# Side-chain substitutions in an antibody Fv against glutaredoxin

The target is glutaredoxin from Thermodesulfobacteriota: MQPSDIKLYALSTCSHCRNCKEFLAQCGFEYDCVDVDRLEPGERRQVLEEIKNINPNLSFPTLVIGDKVVIGFKKEEIQEILNSR

The starting Fv, with heavy (H:) and light (L:) chains each numbered sequentially: VH: EVQLLESGGGLVQPGGSLRLSCAASGFTFSDYKMSWVRQAPGKGLEWVSSISSDSGYIYYADSVKGRFTISRDNSKNTLYLQMNSLRAEDTAVYYCARHYVGGSNSGDYGMVWGQGTTVTVSS VL: QAVLTQPASLSASPGASASLTCTLRSGINVDNKFIYWYQQKPGSPPQYLLRYYSDAIKQQGSGVPSRFSGSKDASANAGILLISGLQSEDEADYYCMIRHNSAYVFGGGTKLTVL

Folding the sequences together gives this model.
């Protein structure tokens, strides 16, 4: 089964974000990551507005898998979405 | 044994069209994302396009958007690349490549490559 | 402003080690990427060598000798392919690759000459 596109919004200093990255990598899934805290201020403001549309609380990690959004590192929920057959 | 056999290359004039095919065997073709990757003479590798197993997700390099169309026929285990409005810079060897499928498995997590087919665009 | 930058050439002696670098563009964090490495010999398609995410998360290609290994230099924002105990058959072109924004991006390649 080919996985959907995976986009991860993260903070580079956040332990839950690190755990999410490691979980995806250990499972062999590639992901596109935005470390929001490492963006230039203008770009960071724009990205925060994009995140607000899918997660109004602006909490991290925020994971987008195809058309589904997972807020926080919810391992069981993420695995269920990626393994749906 | 995994095999990918490209065909359809040849000499074509600028502005012309060509359709490449890649016959796949030795694996369940319908389970895999596939790509075209090209290599101009004496140059490096350039990813051209990819297509998901069910054709639901298709992506193109900016250099070929609007001119090339990737497709697949899972009943024939065949990947295609329709190339229109060809330019001299499209001259390359075109490789068919199978991607790794996610999940835990043995050590072959990279692309598996065919032998390539040569496209020459020359006035 | 290339996404991945590799030196064009590198030379090393038989039995020595070669360290091939793959530098990511500013704004793309190497810590978040699997770095894939491919070897290509003249007249042949590329062959997968390995991918590296971290010391705990890395995969060697089938039949690829253990003298090939991956690592990262976070301060240089670079992936590294180390080839130890160089042999004449290691003379080849080496490409790094990442997945970025749903696309795949190759470095320009490094031609490794052994002696």
């Amino acid at each position: 089964m080919q996985p959907s596109d995976i986009k991860l919004y993260a903070l580079s200093t956040c332990s839950h974000c690190r755990n999410c990255k490691e979980f995806l990598a250990q499972c062999g899934f590639e992901y596109d990551c935005v470390d929001v805290d490492r963006l230039e201020p203008g770009e960071r403001r724009q990205v925060l507005e994009e995140i607000k549309n899918i997660n109004p609380n602006l909490s991290f990690p925020t994971l987008v898998i195809g058309d589904k959004v997972v807020i926080g590192f919810k391992k069981e929920e993420i695995q269920e979405i990626l393994n749906s057959r | 044994e995994v095999q990918l056999l490209e065909s359809g290359g040849g000499l074509v004039q600028p502005g012309g069209s060509l359709r490449l095919s890649c016959a796949a065997s030795g694996f369940t073709f319908s389970d895999y994302k596939m790509s075209w990757v090209r290599q101009a003479p004496g140059k490096g590798l350039e990813w051209v396009s990819s297509i998901s197993s069910d054709s639901g997700y298709i992506y193109y390099a900016d250099s070929v958007k609007g001119r090339f169309t990737i497709s697949r026929d899972n009943s024939k285990n065949t990947l295609y690349l329709q190339m229109n409005s060809l330019r001299a810079e499209d001259t390359a060897v075109y490789y068919c490549a199978r991607h790794y499928v996610g999940g835990s498995n043995s050590g072959d997590y990279g692309m598996v490559w065919g032998q390539g087919t040569t496209v020459t665009v020359s006035s | 402003q290339a996404v991945l930058t590799q030196p064009a050439s590198l030379s090393a002696s038989p039995g020595a080690s070669a360290s091939l670098t793959c530098t990511l563009r500013s704004g793309i964090n190497v810590d978040n990427k699997f770095i894939y490495w491919y070897q290509q010999k003249p007249g042949s398609p590329p062959q997968y060598l390995l991918r590296y995410y971290s010391d705990a998360i890395k995969q060697q290609g089938s039949g690829v000798p253990s003298r090939f290994s991956g690592s990262k230099d976070a301060s240089a924002n670079a992936g590294i392919l180390l080839i130890s105990g160089l042999q004449s058959e290691d003379e080849a072109d080496y490409y790094c690759m990442i997945r970025h924004n749903s696309a795949y991006v190759f470095g320009g390649g490094t031609k490794l000459t052994v002696l």

All structures, and all effects of changing the sequence, are computed predictions rather than measurements.

## CDR-L3 and CDR-H2 at the acidic surface

With lysine in place of L:Tyr104, the binder is predicted to be looser than the starting design, which remains the reference for comparison. The tyrosine, in CDR-L3, only grazes target Glu30. Although lysine offers a complementary charge, the variant cannot be placed reliably on the target. So faint a contact does not explain the loss; the ring may help to support the loop.

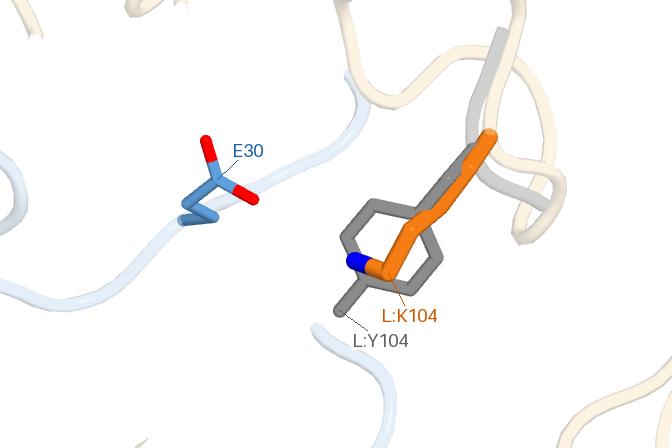
Lysine (orange) in place of L:Tyr104 (gray), with target Glu30 (blue). Dashes in these pictures mark polar contacts in a single prediction; the description keeps to bonds found in a majority of the models.

Arginine in place of L:Asn101 is expected to make a looser binder than the reference. This CDR-L3 asparagine hydrogen-bonds through its backbone to target Asp32, whereas the arginine variant has no well-defined binding mode. A long, charged side chain may disturb the loop shape that presents the backbone. Asparagine stays.

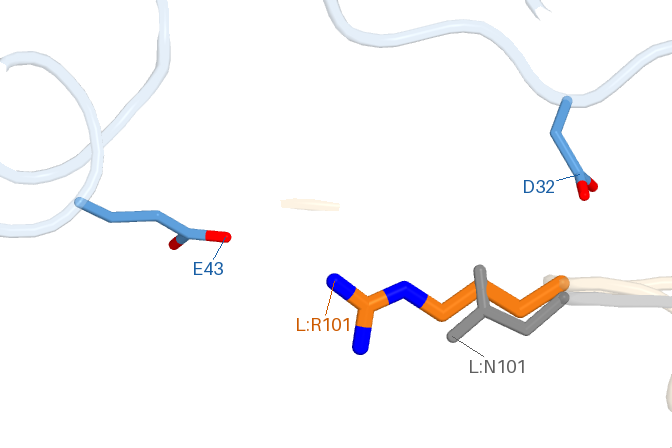
Arginine in place of L:Asn101, with target Asp32 and Glu43.

Relative to the reference, methionine in place of H:Tyr59 gives a roughly equivalent binder in the prediction. The tyrosine, in CDR-H2, hydrogen-bonds to target Asp5, while methionine makes no consistent contact. Nearby H:Tyr57 now bonds to Asp5 and rests against it, which probably compensates. The reference is unchanged.

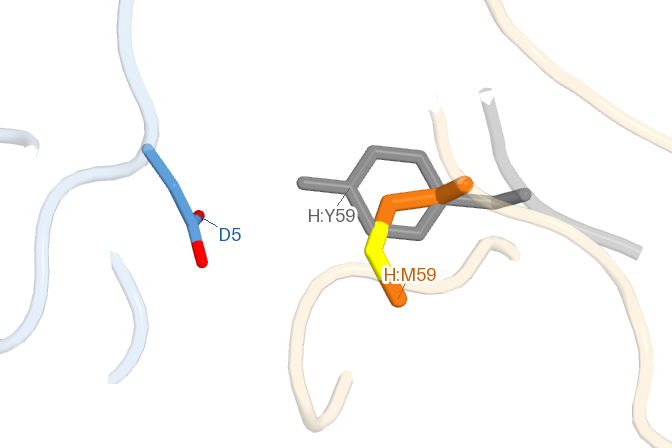
Methionine in place of H:Tyr59, with target Asp5.

## The light chain beside the target's helices

Glutamate in place of L:Tyr53 weakens predicted binding. The CDR-L2 tyrosine lies against target Ala25, in a helix, and Tyr31, in a loop, and hydrogen-bonds to the latter. With glutamate, no dependable arrangement of the complex emerges. A carboxylate is costly to strip of water and probably suits this largely nonpolar patch poorly, so tyrosine is retained.

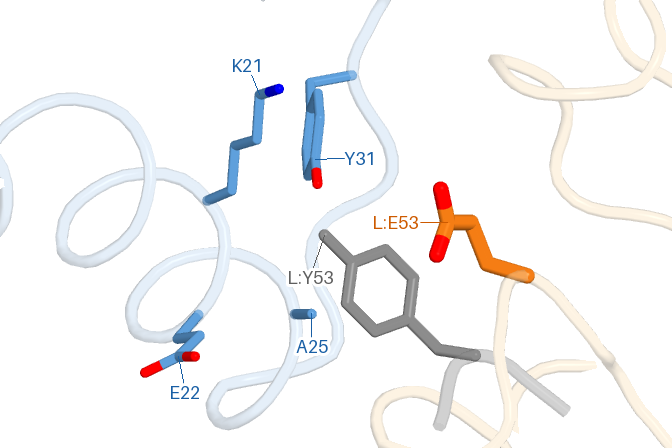
Glutamate in place of L:Tyr53, with target Lys21, Glu22, Ala25 and Tyr31.

With histidine in place of L:Asn29, modelled binding appears greatly enhanced. The asparagine, in CDR-L1, hydrogen-bonds to target Asp35; histidine instead bonds to Arg38 and packs against it. L:Asp31 gains a salt bridge to Arg38, despite coming near the like-charged Asp35, and a salt bridge from H:Lys33 replaces the hydrogen bond from L:Tyr36 to target Glu30. The flat imidazole plausibly helps hold the arginine within the interface. This variant becomes the reference.

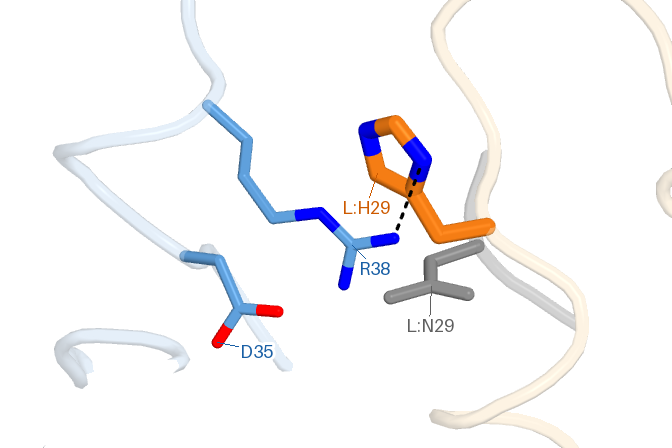
Histidine in place of L:Asn29, with target Asp35 and Arg38.

## CDR-H3 and the salt bridges around target Glu30

Following substitution of glutamate in place of H:Gly102 and leucine in place of L:Phe34, the complex is predicted to be about equally stable. The CDR-H3 glycine skims target Met1 and Cys27 to Phe29. Glutamate packs against Phe29 and pairs with Arg85, but sits near the negative Glu30. In CDR-L1, leucine only brushes target Ala25, against which phenylalanine packs. Gains and losses may cancel, and neither substitution is kept.

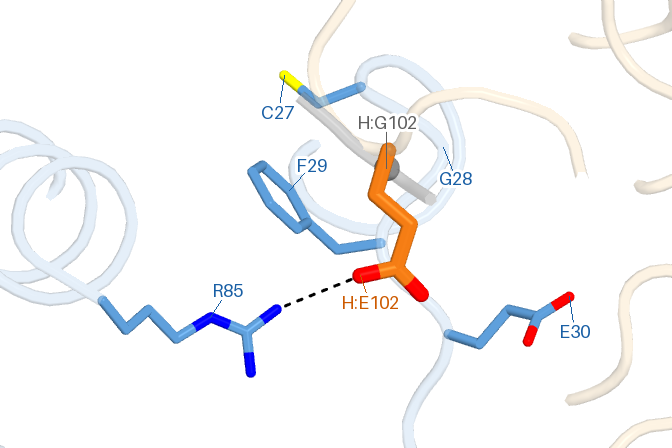
Glutamate in place of H:Gly102, with target Cys27 to Glu30 and Arg85.

The variant with asparagine in place of L:Ser102 is computed to be looser than the reference. Either residue makes a backbone hydrogen bond from CDR-L3 to target Asp32, so the direct contact does not explain the difference. Elsewhere, L:Arg99 loses its salt bridges to target Glu30 and Asp32, and H:Lys33 its bridge to Glu30. The larger side chain may unsettle its neighbors, and serine stays.

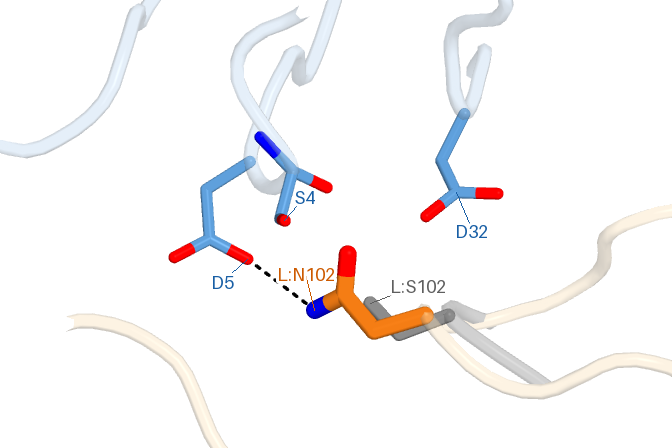
Asparagine in place of L:Ser102, with target Ser4, Asp5 and Asp32.

Glutamate in place of L:Asp31 is expected to make the binder looser. Both acids pair with target Arg38 and lie near Asp35, but the extra methylene may shift how CDR-L1 seats the Fv. H:Lys33 and L:Arg99 lose their salt bridges to target Glu30, and H:Tyr57 leaves Ser4, which added contacts from L:Tyr36 and L:Tyr53 apparently do not offset. Aspartate is retained.

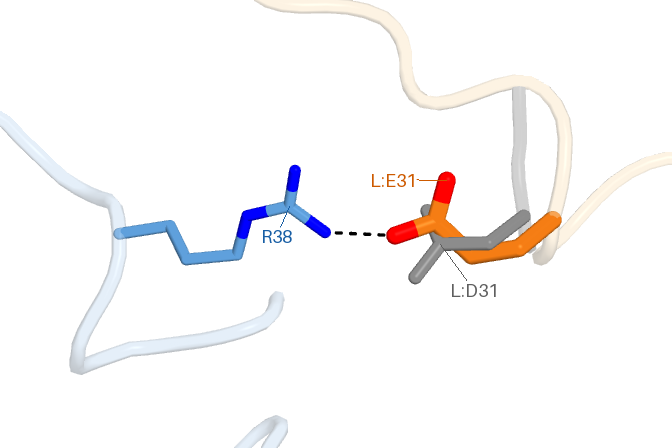
Glutamate in place of L:Asp31, with target Arg38.

Relative to the reference, valine in place of H:Asp31 together with threonine in place of H:Val101 yields a binder of similar predicted affinity. In CDR-H1, valine packs against target Met1, which aspartate scarcely reaches. In CDR-H3, threonine gives up packing on Met1 for a hydrogen bond between its backbone and that of target Gln2. Contacts at the target's amino terminus seem merely to be exchanged, and the pair is not carried forward.

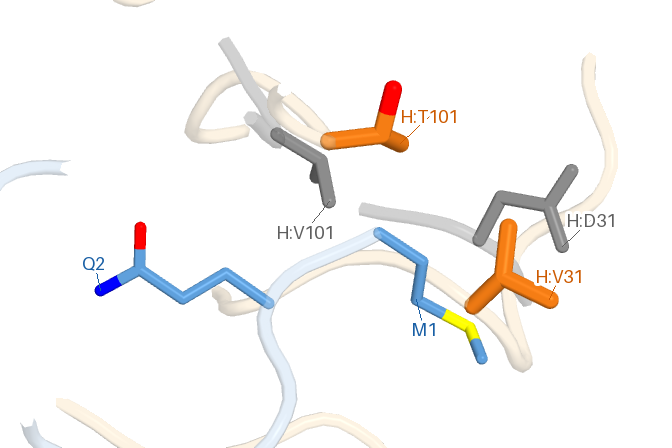
Valine in place of H:Asp31 and threonine in place of H:Val101, with target Met1 and Gln2.

## CDR-L3 over target Glu30 to Asp32

Tyrosine in place of L:Arg99 strengthens predicted binding. Arginine forms salt bridges with target Asp5, Glu30 and Asp32, besides packing against Glu30 and bonding to its backbone. Tyrosine hydrogen-bonds to Asp5 and lies across Glu30, Tyr31 and Asp32, while L:Lys33 takes up a salt bridge to Asp32. Even on an acidic surface, broad ring packing may be worth more than ion pairs, which must compete with water. This variant becomes the reference.

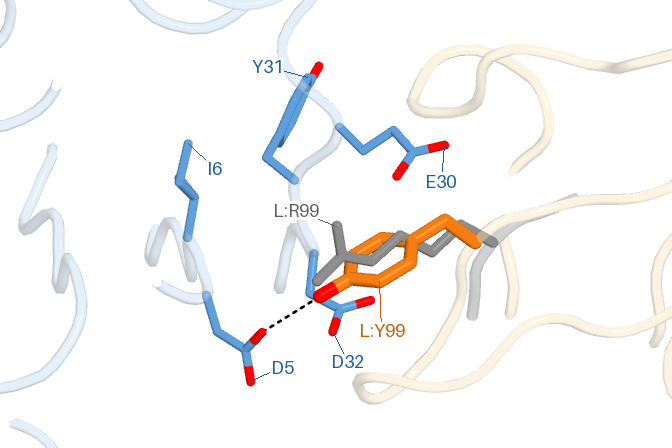
Tyrosine in place of L:Arg99, with target Asp5, Ile6 and Glu30 to Asp32.

With glutamine in place of L:Tyr99, computed binding appears sharply diminished. Glutamine still meets target Glu30 but lacks the bond to Asp5 and the packing against Tyr31 and Asp32. L:Ser102 also loses its backbone bond to Asp32, and L:Tyr104 its packing against Glu30. The ring thus seems to help seat much of CDR-L3, and it is retained.

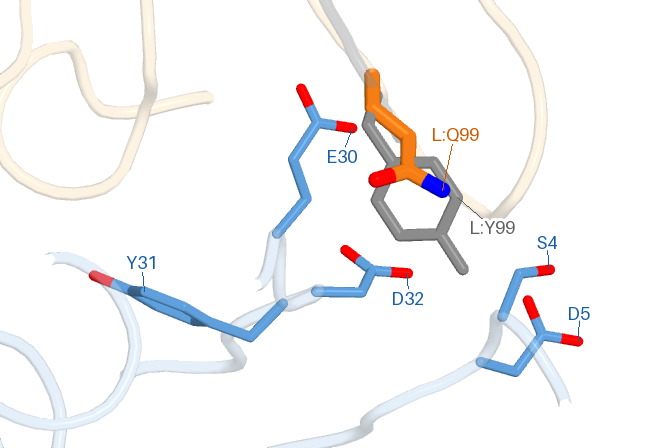
Glutamine in place of L:Tyr99, with target Ser4, Asp5 and Glu30 to Asp32.

## The heavy chain along the target's loops

Following the introduction of valine in place of H:Gly102, the modelled complex is about as stable as before. Valine packs against target Gly28 and Phe29, which glycine touches only lightly, and L:Arg51 gains contact with Gly28. However, the main chains of H:Gly103 and target Cys27 lose their hydrogen bond. Added packing may come at the price of a backbone shape that glycine permits. The reference keeps glycine.

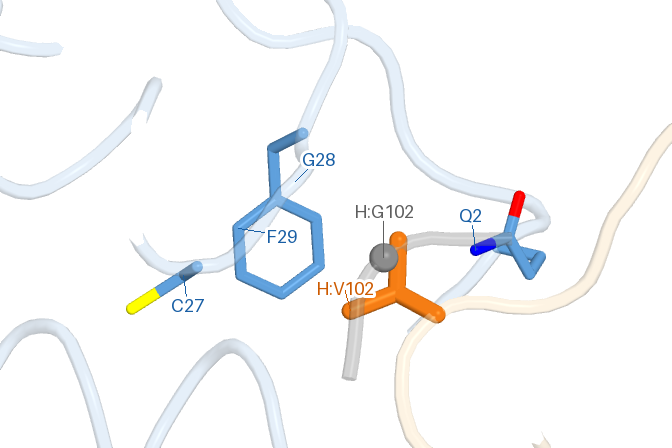
Valine in place of H:Gly102, with target Gln2 and Cys27 to Phe29.

A variant with glutamine in place of H:Ser53 and tryptophan in place of H:Tyr57 is predicted to bind on par with the reference. Serine hydrogen-bonds to target Arg85, and tyrosine rests on Pro3 and Ser4. Their replacements make only glancing contacts, glutamine with target Gln2 and Arg85, and tryptophan with Gln2 and Pro3. This part of CDR-H2 probably contributes little, and neither substitution is adopted.

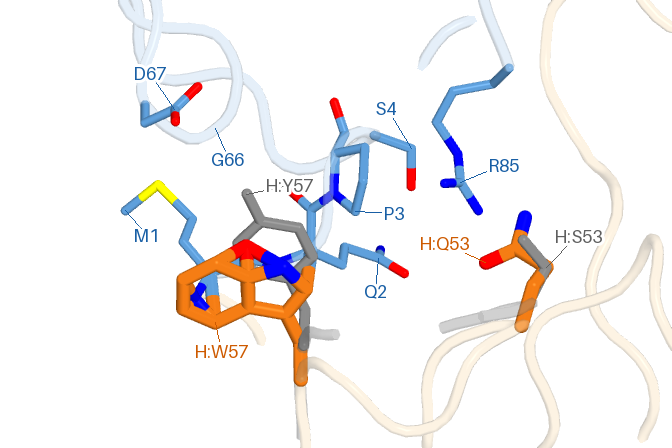
Glutamine in place of H:Ser53 and tryptophan in place of H:Tyr57, with target residues including Gln2, Pro3, Ser4 and Arg85.

## CDR-L1 and the surrounding loops

Threonine in place of L:Asn32 is expected to give a looser binder than the reference. Asparagine hydrogen-bonds to target Lys21 and Asp35 and packs against Cys33; threonine preserves only the packing. An amide can accept a bond from lysine while donating one to aspartate, a span that the shorter threonine probably cannot cover. Asparagine stays.

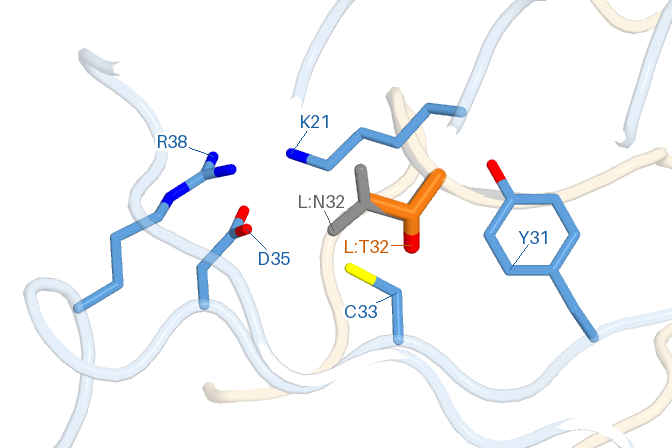
Threonine in place of L:Asn32, with target residues including Lys21, Cys33 and Asp35.

Relative to the reference, glutamine in place of L:Tyr53 makes a far poorer binder in the prediction. Glutamine hardly reaches target Ala25 and Tyr31, giving up the tyrosine's packing and hydrogen bond, and L:Ser102 loses its backbone bond to target Asp32. Since both glutamate and neutral glutamine fare badly here, the missing ring is a likelier cause than charge alone. Tyrosine is retained.

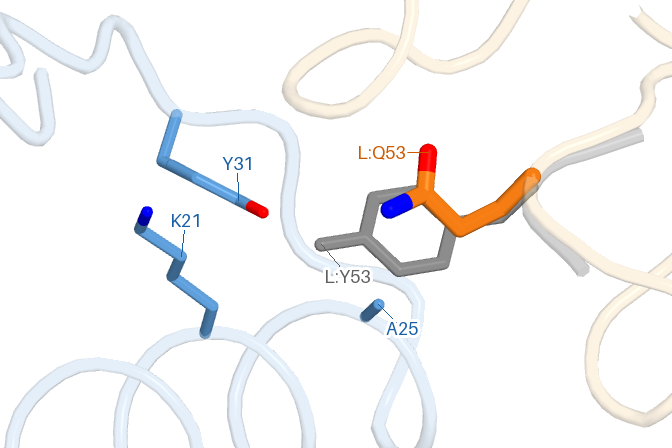
Glutamine in place of L:Tyr53, with target Lys21, Ala25 and Tyr31.

Aspartate in place of L:Asn32, combined with arginine in place of L:Tyr99, greatly weakens computed binding. Aspartate forms a salt bridge with target Lys21 but puts a negative charge beside Asp35, to which the amide bonds. Arginine recovers its bridges to target Asp5, Glu30 and Asp32 but lacks the ring's packing against Tyr31 and Asp32. The earlier comparison at L:99 suggests that arginine bears some of the cost; the aspartate's share is not isolated. Neither is kept.

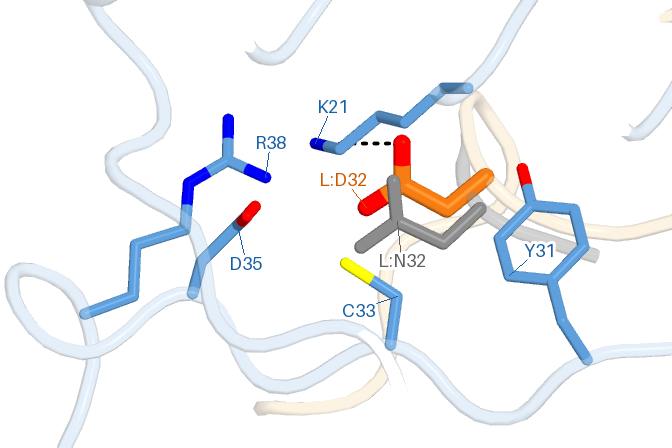
Aspartate in place of L:Asn32, with target residues including Lys21, Cys33 and Asp35.

With asparagine in place of H:Tyr59 and methionine in place of L:Phe34, predicted binding appears enhanced. Asparagine only grazes target Asp5, losing the tyrosine's bond and packing, while methionine meets Ala25 as phenylalanine does. H:Lys33 regains its salt bridge to target Glu30, H:Tyr109 packs against Gly28, and L:Ile57 against Glu22, although the hydrogen bonds from L:Tyr36 to Glu30 and L:Tyr53 to Tyr31 disappear. The Fv may settle more favorably as a whole, but neither substitution can be credited alone. Both enter the reference.

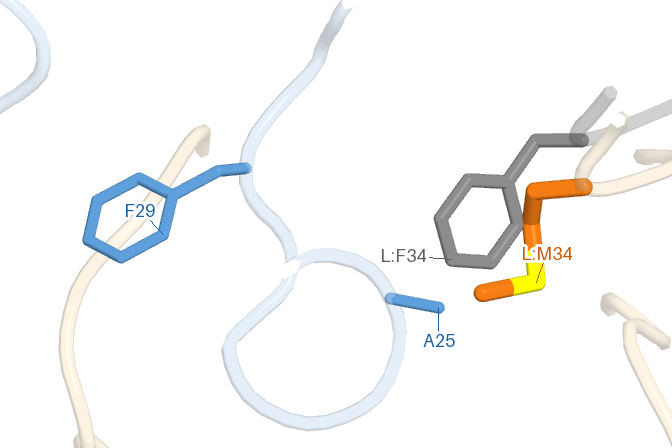
Methionine in place of L:Phe34, with target Ala25 and Phe29.

Following the introduction of serine in place of L:His29, the complex is predicted to be much less stable. In this reference histidine packs against target Arg38, whereas serine offers it only a hydrogen bond. H:Tyr57 also shifts its hydrogen bond from target Ser4 to Asp5. Serine and asparagine both rank far below histidine, suggesting that ring packing matters more here than a polar contact. Histidine stays.

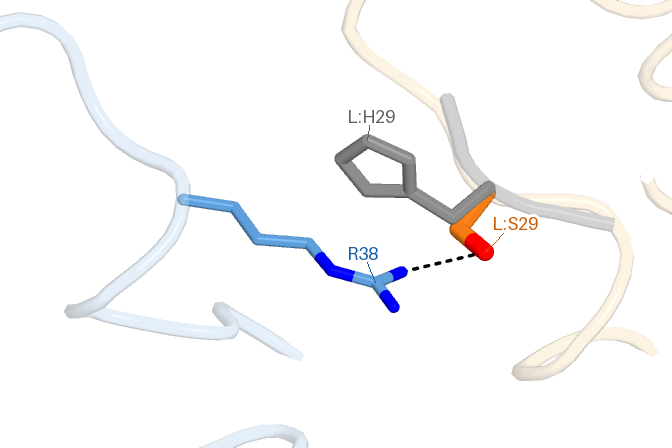
Serine in place of L:His29, with target Arg38.

## The interface as a whole

The best design of the series carries L:His29, L:Met34, L:Tyr99 and H:Asn59, and is predicted to bind far better than the starting Fv, through a confidently modelled interface.

Its sequence is: VH: EVQLLESGGGLVQPGGSLRLSCAASGFTFSDYKMSWVRQAPGKGLEWVSSISSDSGYINYADSVKGRFTISRDNSKNTLYLQMNSLRAEDTAVYYCARHYVGGSNSGDYGMVWGQGTTVTVSS VL: QAVLTQPASLSASPGASASLTCTLRSGIHVDNKMIYWYQQKPGSPPQYLLRYYSDAIKQQGSGVPSRFSGSKDASANAGILLISGLQSEDEADYYCMIYHNSAYVFGGGTKLTVL

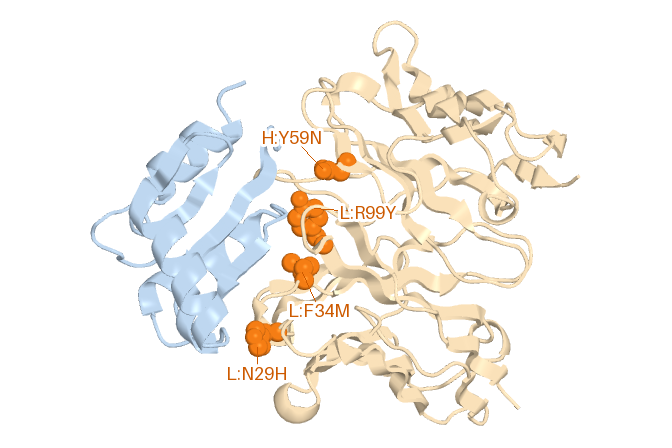
The final complex, with the target in pale blue, the binder in pale orange and the side chains that differ from the start as orange spheres.

The predictions favor an interface carried mainly by the light chain, with rings at its key positions: histidine at L:29 against target Arg38, tyrosine at L:53 against Ala25, and tyrosine at L:99 across Glu30 to Asp32. Around these they favor compact polar residues, with L:Asn32 linking target Lys21 and Asp35, L:Asp31 paired with Arg38, and L:Asn101 and L:Ser102 presenting their backbones to Asp32. Tyrosine is also preferred at L:104, beside target Glu30. The heavy-chain positions sampled are more tolerant, and H:Asn59 and L:Met34 are supported only as a pair.

The predictions disfavor exchanging the rings at L:29, L:53 and L:99 for small or flexible polar side chains, lengthening L:Asp31 or L:Ser102, and removing the amide at L:32. Nor do they reward positive charge in CDR-L3 merely because the target surface is acidic: lysine at L:104 and arginine at L:99 or L:101 each rank below a neutral residue.